# A minibinder for a durum wheat SprT-like domain-containing protein

The target is the SprT-like domain-containing protein from durum wheat: MVGSDPEPDIAELFCHYNALYFEDSLGACAVSWAEEPLPYGDTSGCEYYPGGGGCIVLLSKSLYEFHTYSDLKNVLLHEMIHAYVCIKDNNTSHSNHGPNFQKLMNTINSSSVPDRHRPLGGYNIITLHDIRKKCYKYKCDVCGDFVRSTKIRGPSHDDCIERMGANSSCPNSACQWHRY

The starting design is a 93-residue minibinder: SIRLSILPQLAMVLSYAVQQTGDEEKARRAREFYAQVQAANVEEAKRLIREFLDETPVEDLAPYLPIVVMGAGMSPKGLSPEEMVEALKEYLR

Predicted complex (target, then binder):
Amino acid sequence: MVGSDPEPDIAELFCHYNALYFEDSLGACAVSWAEEPLPYGDTSGCEYYPGGGGCIVLLSKSLYEFHTYSDLKNVLLHEMIHAYVCIKDNNTSHSNHGPNFQKLMNTINSSSVPDRHRPLGGYNIITLHDIRKKCYKYKCDVCGDFVRSTKIRGPSHDDCIERMGANSSCPNSACQWHRY
Amino acid sequence: SIRLSILPQLAMVLSYAVQQTGDEEKARRAREFYAQVQAANVEEAKRLIREFLDETPVEDLAPYLPIVVMGAGMSPKGLSPEEMVEALKEYLR
């Protein structure tokens, strides 16, 4: 039976990041996949609710379909920083990427705290909302697992470790990756 | 076995809503509710959330119900707070 690459659990990621990087302060916030295309082809957005105090983070399904898991994580963290700055500063005039945003972005990008979801190369949260690099999807005929890679010739060992983790049962040297 | 992480997220916001009321005893119980959902399987988590919705005055939840509804993937547009609670209960069926 042919399976497909599983949909990322963005609610689990949100709760994980909230606890680890945001001091559990985003309790009035949630994350969801966008049911409609986001404006301007954006991959993500953050809608603020100043009356109740909170945000909904929306992720485009294109992040799941065309981008690496590392890209998805960086985009989610980017929107969570927006939510944090909005809520903590009680700021109705949201600087898109002002000093408070950049300070937290740099803190997370340079953090060494234990984080089971951190990609092999770490986080690379940026101030741009337009993710241009799309990925190819690969399945291993040996273990049946899935990897996403921007490499047209196939995934690297680093791509496999990023997806599978150090405790993965997938033997990188024995994998026979096929694009699908 | 698929544990729906949406359920802990919904519980997190519902718990937060009650914690914002300023009643410390309600806040303690809300934190216990959230912890229970985090440890539960899917069917138990659904039951816990439905019970919390039943037991919690809608006015304690109302400012945050739009976020909860949107987190569940639904639109809050045109819904009263009571209708949002009913929509959430149906979603959790």
């Amino acid at each position: 039976m042919v399976g497909s690459d599983p949909e990322p659990d963005i609610a689990e990621l949100f709760c994980h990041y909230n606890a680890l990087y945001f001091e559990d302060s985003l309790g009035a916030c949630a994350v969801s996949w966008a049911e409609e295309p986001l404006p301007y082809g954006d991959t993500s957005g953050c809608e603020y609710y100043p009356g109740g105090g909170g945000c909904i983070v929306l992720l485009s399904k294109s992040l799941y379909e065309f981008h690496t898991y590392s890209d998805l994580k960086n985009v989610l963290l980017h929107e969570m920083i927006h939510a944090y700055v909005c809520i903590k500063d009680n700021n109705t005039s949201h600087s898109n990427h002002g000093p408070n945003f950049q300070k937290l972005m740099n803190t997370i990008n340079s953090s060494s705290v234990p984080d089971r979801h951190r990609p092999l190369g770490g986080y690379n949260i940026i101030t741009l909302h337009d993710i241009r690099k799309k990925c190819y999807k690969y399945k291993c005929d040996v273990c049946g697992d899935f990897v996403r890679s921007t490499k047209i010739r196939g995934p690297s060992h680093d791509d496999c470790i990023e997806r599978m983790g150090a405790n993965s049962s997938c033997p990188n040297s024995a994998c026979q990756w096929h694009r699908y | 076995s698929i544990r729906l992480s949406i359920l802990p997220q919904l519980a997190m916001v519902l718990s937060y809503a009650v914690q914002q009321t300023g009643d410390e005893e309600k806040a303690r119980r809300a934190r216990e509710f959230y912890a229970q959902v985090q440890a539960a399987n899917v069917e138990e988590a659904k039951r816990l959330i439905r019970e919390f919705l039943d037991e919690t005055p809608v006015e304690d939840l109302a400012p945050y119900l739009p976020i909860v509804v949107m987190g569940a993937g639904m639109s809050p547009k045109g819904l009263s707070p009571e209708e949002m609670v009913e929509a959430l209960k149906e979603y959790l069926r």

Every structure here is a computed model, and every effect comes from comparing how a structure prediction model scores the interfaces; nothing was measured.

## 1. Q9R

Q: The first template is the starting design. Its Q9 sits on helix 1, where it lies against the target's A11 and A30 and its side chain hydrogen-bonds to the backbone of the target's V31. What happens when the substitution is Q9R, trading a neutral amide for a longer, positively charged side chain?

A: The variant scores below the template, which stays unchanged. R9 has no reliably predicted position, so the contacts of Q9 can't be counted on any more. A likely reason is that a long charged chain is harder to settle beside small, greasy residues such as A11 and A30 than a compact amide is.

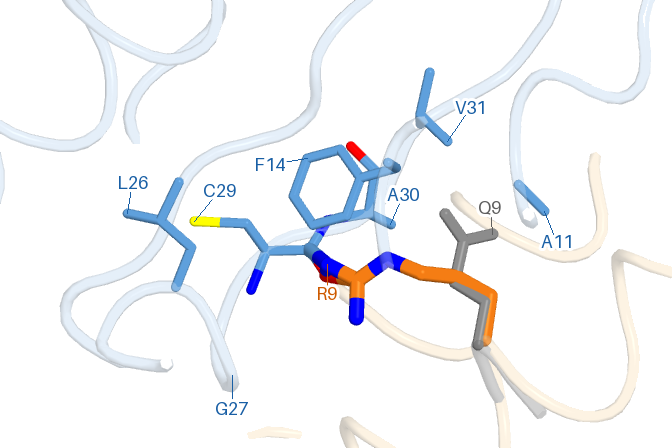
Close-up of Q9R, with the old side chain in gray, the new one in orange and the target's A11, F14, L26, G27, C29, A30 and V31 in blue. The close-ups each come from a single predicted structure, whose polar contacts are dashed; a bond that most other predictions lack is treated as absent in the text.

## 2. Y16F

Q: Further along helix 1, the template's Y16 rests its ring on the target's loop residues G27 and A28. Y16F keeps the ring and removes the hydroxyl. Does the hydroxyl matter?

A: Apparently not: the variant is expected to bind about as well as the template, which is kept. F16 covers the same G27 and A28. Since the tyrosine shows no hydrogen bond to the target here, losing its polar group probably costs little.

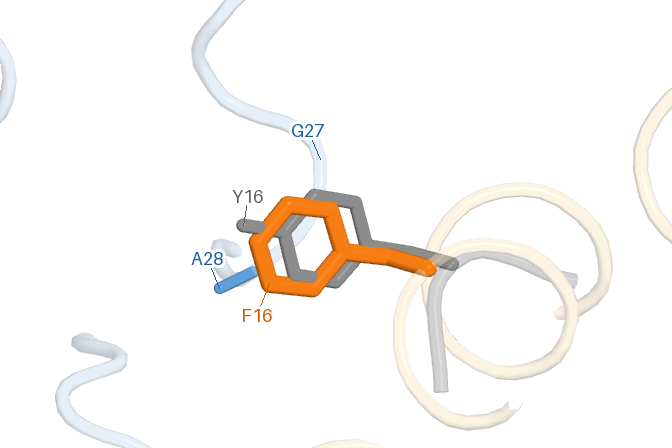
Close-up of Y16F, with the target's G27 and A28 drawn.

## 3. R93Q

Q: R93 is the last residue of the binder, in a loop, with no lasting contact to the target. R93Q removes its positive charge. Does that charge have any influence from there?

A: Little or none is predicted, as the variant scores level with the template and is not carried forward. Q93 has no lasting contact with the target either. The simplest inference is that this end of the chain lies too far from the target for its charge to count for much.

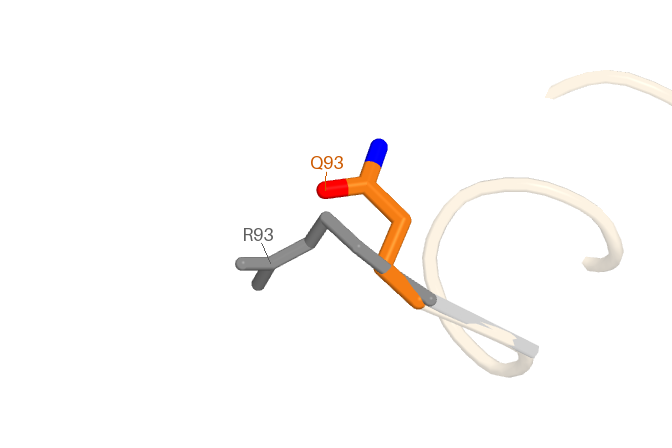
Close-up of R93Q, where no target residue is close enough to be drawn.

## 4. Y64L

Q: Y64 lies in a loop of the binder, against the target's A28 and G52, and its side chain hydrogen-bonds to the backbone of G52. Y64L gives up both the ring and that hydrogen bond for a smaller, purely greasy side chain. Is this a good trade?

A: The variant is expected to be a far stronger binder, and Y64L becomes part of the template. L64 still covers A28 and G52. Nearby, the binder's P63 gains a backbone-to-backbone hydrogen bond with G52, and its I67 now also reaches the target's I56. Perhaps the smaller side chain lets the surrounding residues sit closer to the target, which would outweigh the lost hydrogen bond.

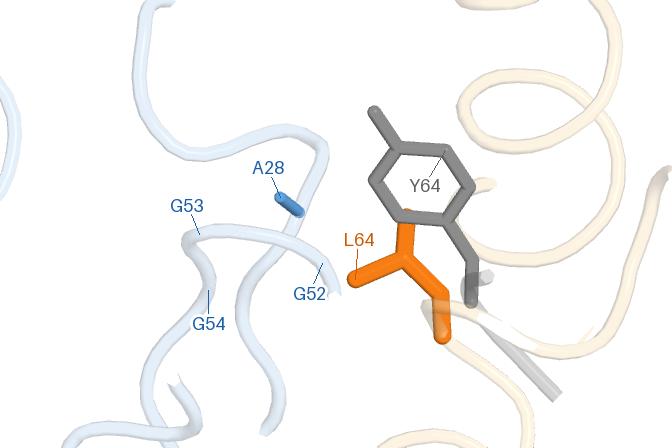
Close-up of Y64L, with the target's A28, G52, G53 and G54 drawn.

## 5. I6N

Q: On helix 1, the template's I6 makes only a marginal contact with the target's A11. I6N puts a polar amide in place of this greasy side chain. How much can hang on so slight a contact?

A: A great deal, it seems: the variant is predicted to weaken binding severely, and the template stands. N6 grazes A11 just as I6 did, so contacts with the target don't explain the drop. One possibility is that the position needs a greasy side chain for reasons within the binder itself.

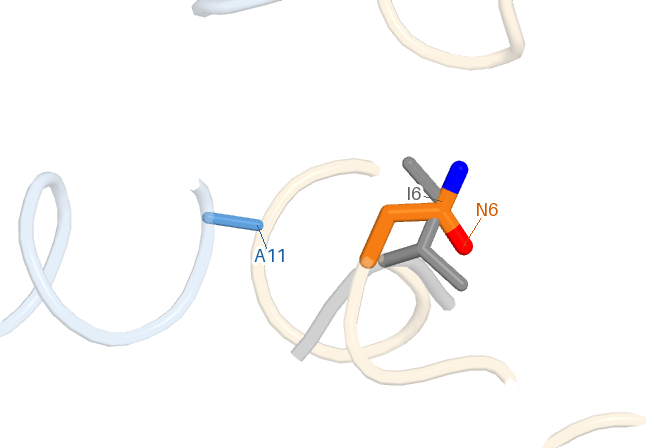
Close-up of I6N, with the target's A11 drawn.

## 6. I6F

Q: The same I6, with its marginal contact to the target's A11, can also be replaced by something greasy but larger. I6F brings in an aromatic ring. Is greasiness enough?

A: The complex is predicted to be strongly destabilized, so I6 remains in the template. The model can't place F6 with confidence. Because phenylalanine is greasy too, polarity can't be the whole story at this position; the ring is probably too bulky for the space that isoleucine fills.

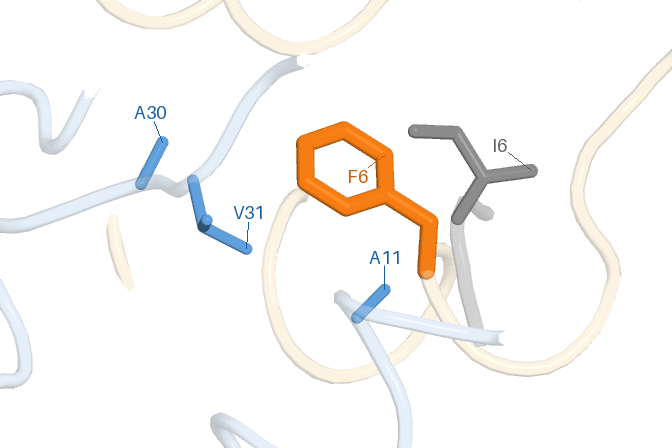
Close-up of I6F, with the target's A11, A30 and V31 drawn.

## 7. M70W

Q: M70, on helix 5, lies against the target's strand residues Y49 and I56, while its own backbone hydrogen-bonds to the target's S32. M70W offers a much larger aromatic surface. Can the site use it?

A: The variant scores far below the template, which doesn't change. W70 has no dependable predicted position, so the methionine's contacts are no longer assured. Size is the likely problem: tryptophan is rigid and wide, where methionine is slim and flexible.

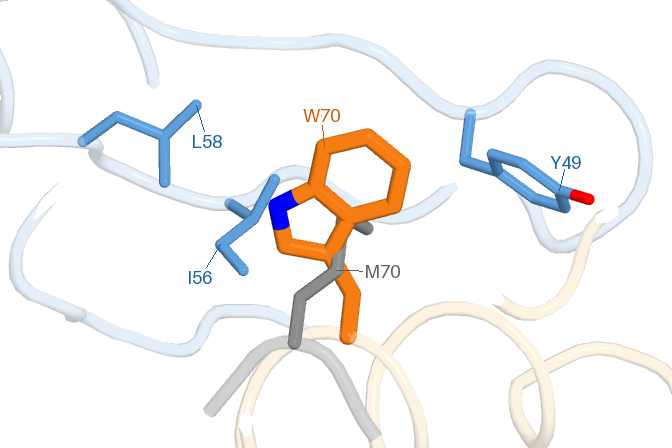
Close-up of M70W, with the target's Y49, I56 and L58 drawn.

## 8. P8I

Q: P8 is on helix 1 and has no lasting contact with the target. P8I swaps the proline's closed ring for an open, greasy side chain. Can a residue that doesn't touch the target affect binding?

A: It is predicted to strengthen binding by a wide margin, and P8I joins Y64L in the template. I8 makes no lasting contact either. The one new contact is elsewhere: the side chain of the binder's R3 hydrogen-bonds to the backbone of the target's E7. That may help, but the contacts don't fully explain so large a gain.

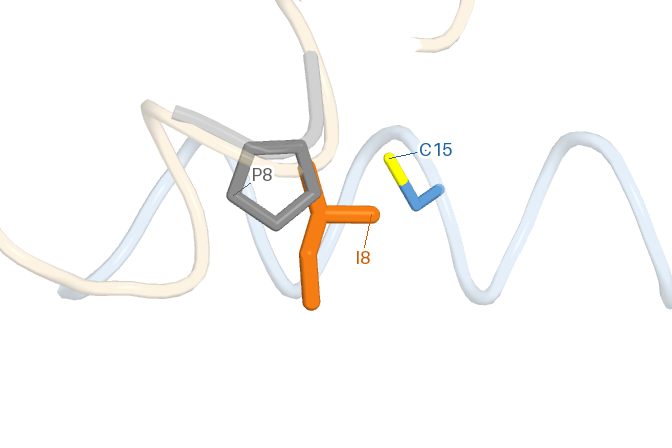
Close-up of P8I, with the target's C15 drawn.

## 9. Y16L

Q: Y16 still lies on the target's G27 and A28 in the new template. Y16L removes the aromatic ring altogether. Is a ring needed here?

A: No clear change is predicted, and the template keeps its tyrosine. L16 covers the same two residues, and the side chain of the binder's Q20 gains a hydrogen bond to the backbone of the target's G52, without a visible benefit. Taken with Y16F, this suggests that greasy cover matters here more than the ring or its hydroxyl.

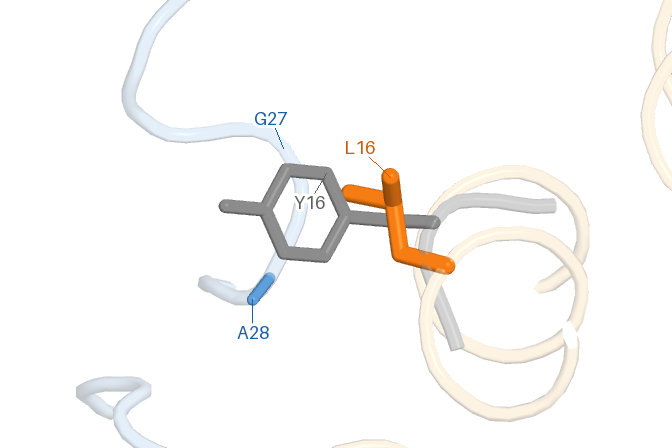
Close-up of Y16L, with the target's G27 and A28 drawn.

## 10. L64M

Q: The template's L64 covers the target's A28 and G52. L64M keeps the side chain greasy but makes it longer and more flexible. Does the exact shape matter?

A: The variant and the template come out roughly equal, so L64 stays. M64 covers the same A28 and G52. Two neighboring contacts disappear, the binder's V13 with A28 and its I67 with A30, yet the score hardly moves. The two side chains are similar in size and greasiness, which probably makes them interchangeable.

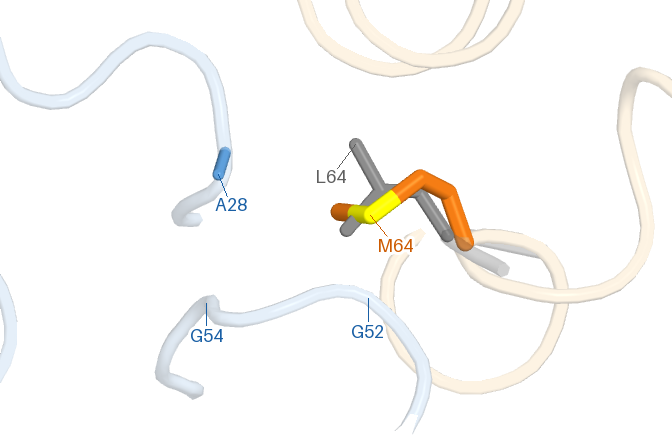
Close-up of L64M, with the target's A28, G52 and G54 drawn.

## 11. I67L

Q: I67, on helix 5, is surrounded by the target's C29, A30, Y49, G54 and C55. I67L keeps the same atoms but moves the branch further out along the side chain. Will so small a change be felt?

A: The variant is expected to be a much weaker binder, and I67 is retained. L67 touches A28, G54 and I56 instead, so it gives up C29, A30, Y49 and C55, and the binder's V13 loses A28. As size and greasiness are unchanged, the shape of the side chain is the probable cause.

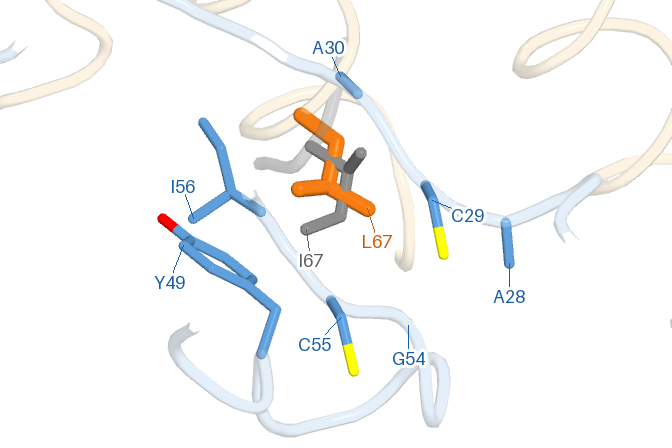
Close-up of I67L, with the target's A28, C29, A30, Y49, G54, C55 and I56 drawn.

## 12. S5D

Q: Near the start of helix 1, S5 hydrogen-bonds to the target's D9 and lies against A11 and E12. S5D replaces the small neutral side chain with a negatively charged one. How does that suit this corner of the target?

A: The substitution is predicted to destabilize the complex markedly, and the template keeps S5. D5 still lies against A11 and E12, but its negative charge is now close to those of D9 and E12, and the binder's R3 loses its hydrogen bond to the backbone of E7. Repulsion between like charges is the likely reason.

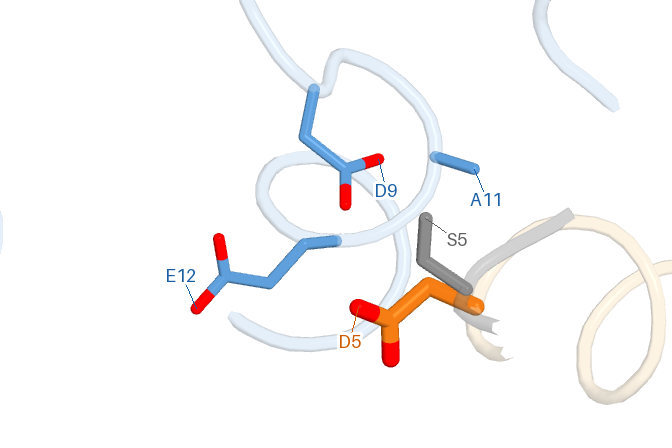
Close-up of S5D, with the target's D9, A11 and E12 drawn.

## 13. L64K

Q: Back in the loop, L64 covers the target's A28 and G52. L64K introduces a long side chain with a positive charge that could form a hydrogen bond. Could that add to the greasy contact?

A: The variant scores far below the template, and L64 stays. K64 does lie on A28 and G52 and hydrogen-bonds to the backbone of G52. V13 loses A28 and I67 loses A30, but the same losses came with L64M at no clear cost. The charge, poorly suited to a greasy contact, is the likelier culprit.

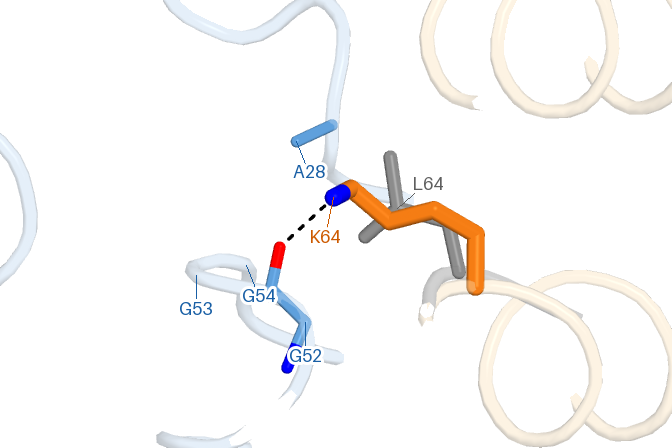
Close-up of L64K, with the target's A28, G52, G53 and G54 drawn.

## 14. M12V

Q: M12, in the middle of helix 1, lies against the target's G27. M12V shortens the side chain. Does the template depend on its reach?

A: Hardly, by this prediction: the variant is on a par with the template, which is left as it was. V12 only grazes G27. The methionine's contact was small to begin with, so it probably contributed little.

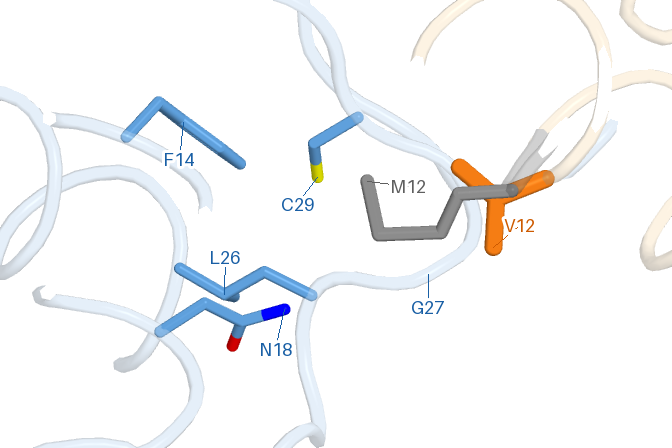
Close-up of M12V, with the target's F14, N18, L26, G27 and C29 drawn.

## 15. M12R

Q: The same M12, resting on the target's G27, can instead be exchanged for a long, positively charged side chain. What does M12R do?

A: It is predicted to strengthen binding, by a clear margin though not a huge one, and the template now carries Y64L, P8I and M12R. R12 lies against F14 as well as G27, and its side chain hydrogen-bonds to the backbone of C29. I67 loses its contact with A30. The gain probably comes from a side chain long enough to touch more of the target and polar enough to hydrogen-bond there.

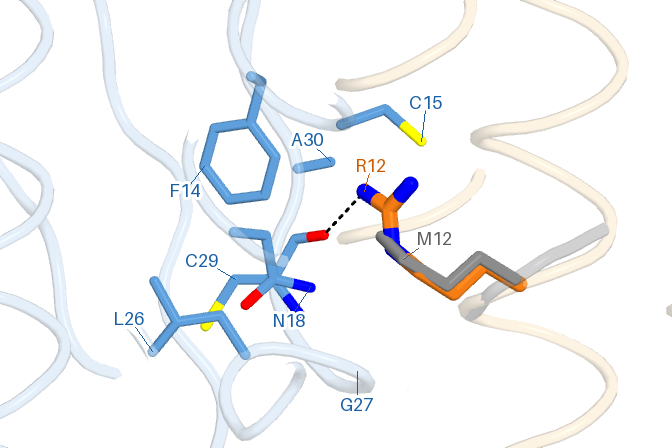
Close-up of M12R, with the target's F14, C15, N18, L26, G27, C29 and A30 drawn.

## 16. M70Q

Q: M70 lies against the target's Y49 and I56, with its backbone hydrogen-bonded to S32. M70Q is close in length but polar. Can an amide take over?

A: The two are predicted to bind about equally well, and M70 is kept. Q70 retains the backbone hydrogen bond to S32 and the contact with I56, and it meets Y49 through a hydrogen bond. I67 also regains A30. The new hydrogen bond may roughly offset the lost greasy contact.

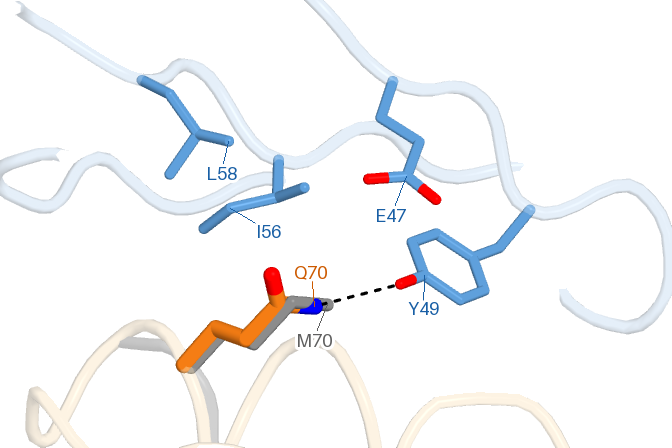
Close-up of M70Q, with the target's E47, Y49, I56 and L58 drawn.

## The best design

Q: Which design stands at the end?

A: The template with Y64L, P8I and M12R, which scores far above the starting design: SIRLSILIQLARVLSYAVQQTGDEEKARRAREFYAQVQAANVEEAKRLIREFLDETPVEDLAPLLPIVVMGAGMSPKGLSPEEMVEALKEYLR

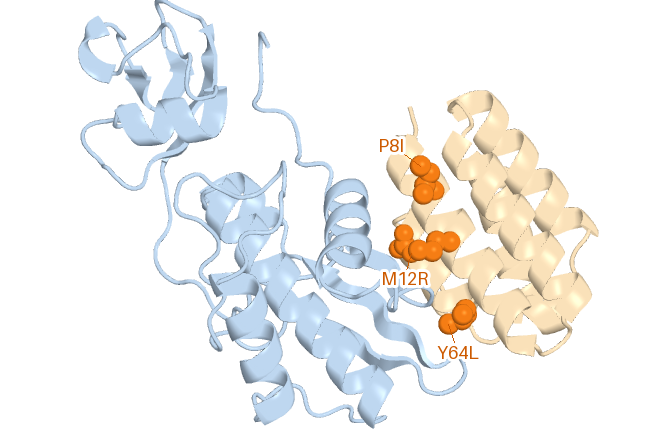
The whole final complex, with the target in pale blue, the binder in pale orange and the side chains that differ from the start as orange spheres.

## What this target wants from a binder

Q: Which positions carry the interface, and what does each need?

A: The predictions favor a binder that lays helix 1, helix 5 and the loop before helix 5 across the target's small and greasy residues. On helix 5, position 67 favors isoleucine, and even leucine costs a lot. Position 70 accepts a slim side chain, greasy or amide, but not tryptophan. In the loop, position 64 favors leucine or methionine; tyrosine and lysine both score far lower, despite their hydrogen bonds to G52.

On helix 1, position 12 favors arginine, which reaches F14 and the backbone of C29. Position 9 favors glutamine over arginine, so a positive charge helps only in the right place. Position 16 takes tyrosine, phenylalanine or leucine equally well. Position 5 favors a small neutral serine, and a negative charge beside D9 and E12 is best avoided. In the final model, R3 forms a salt bridge with D9, which fits that picture, though no variant tests R3 itself.

Q: What about residues that scarcely touch the target?

A: They can still matter. Position 6 favors isoleucine over both a polar and a bulkier side chain, and position 8 favors isoleucine over proline, for reasons the contacts leave largely open. Position 93, by contrast, seems free to vary.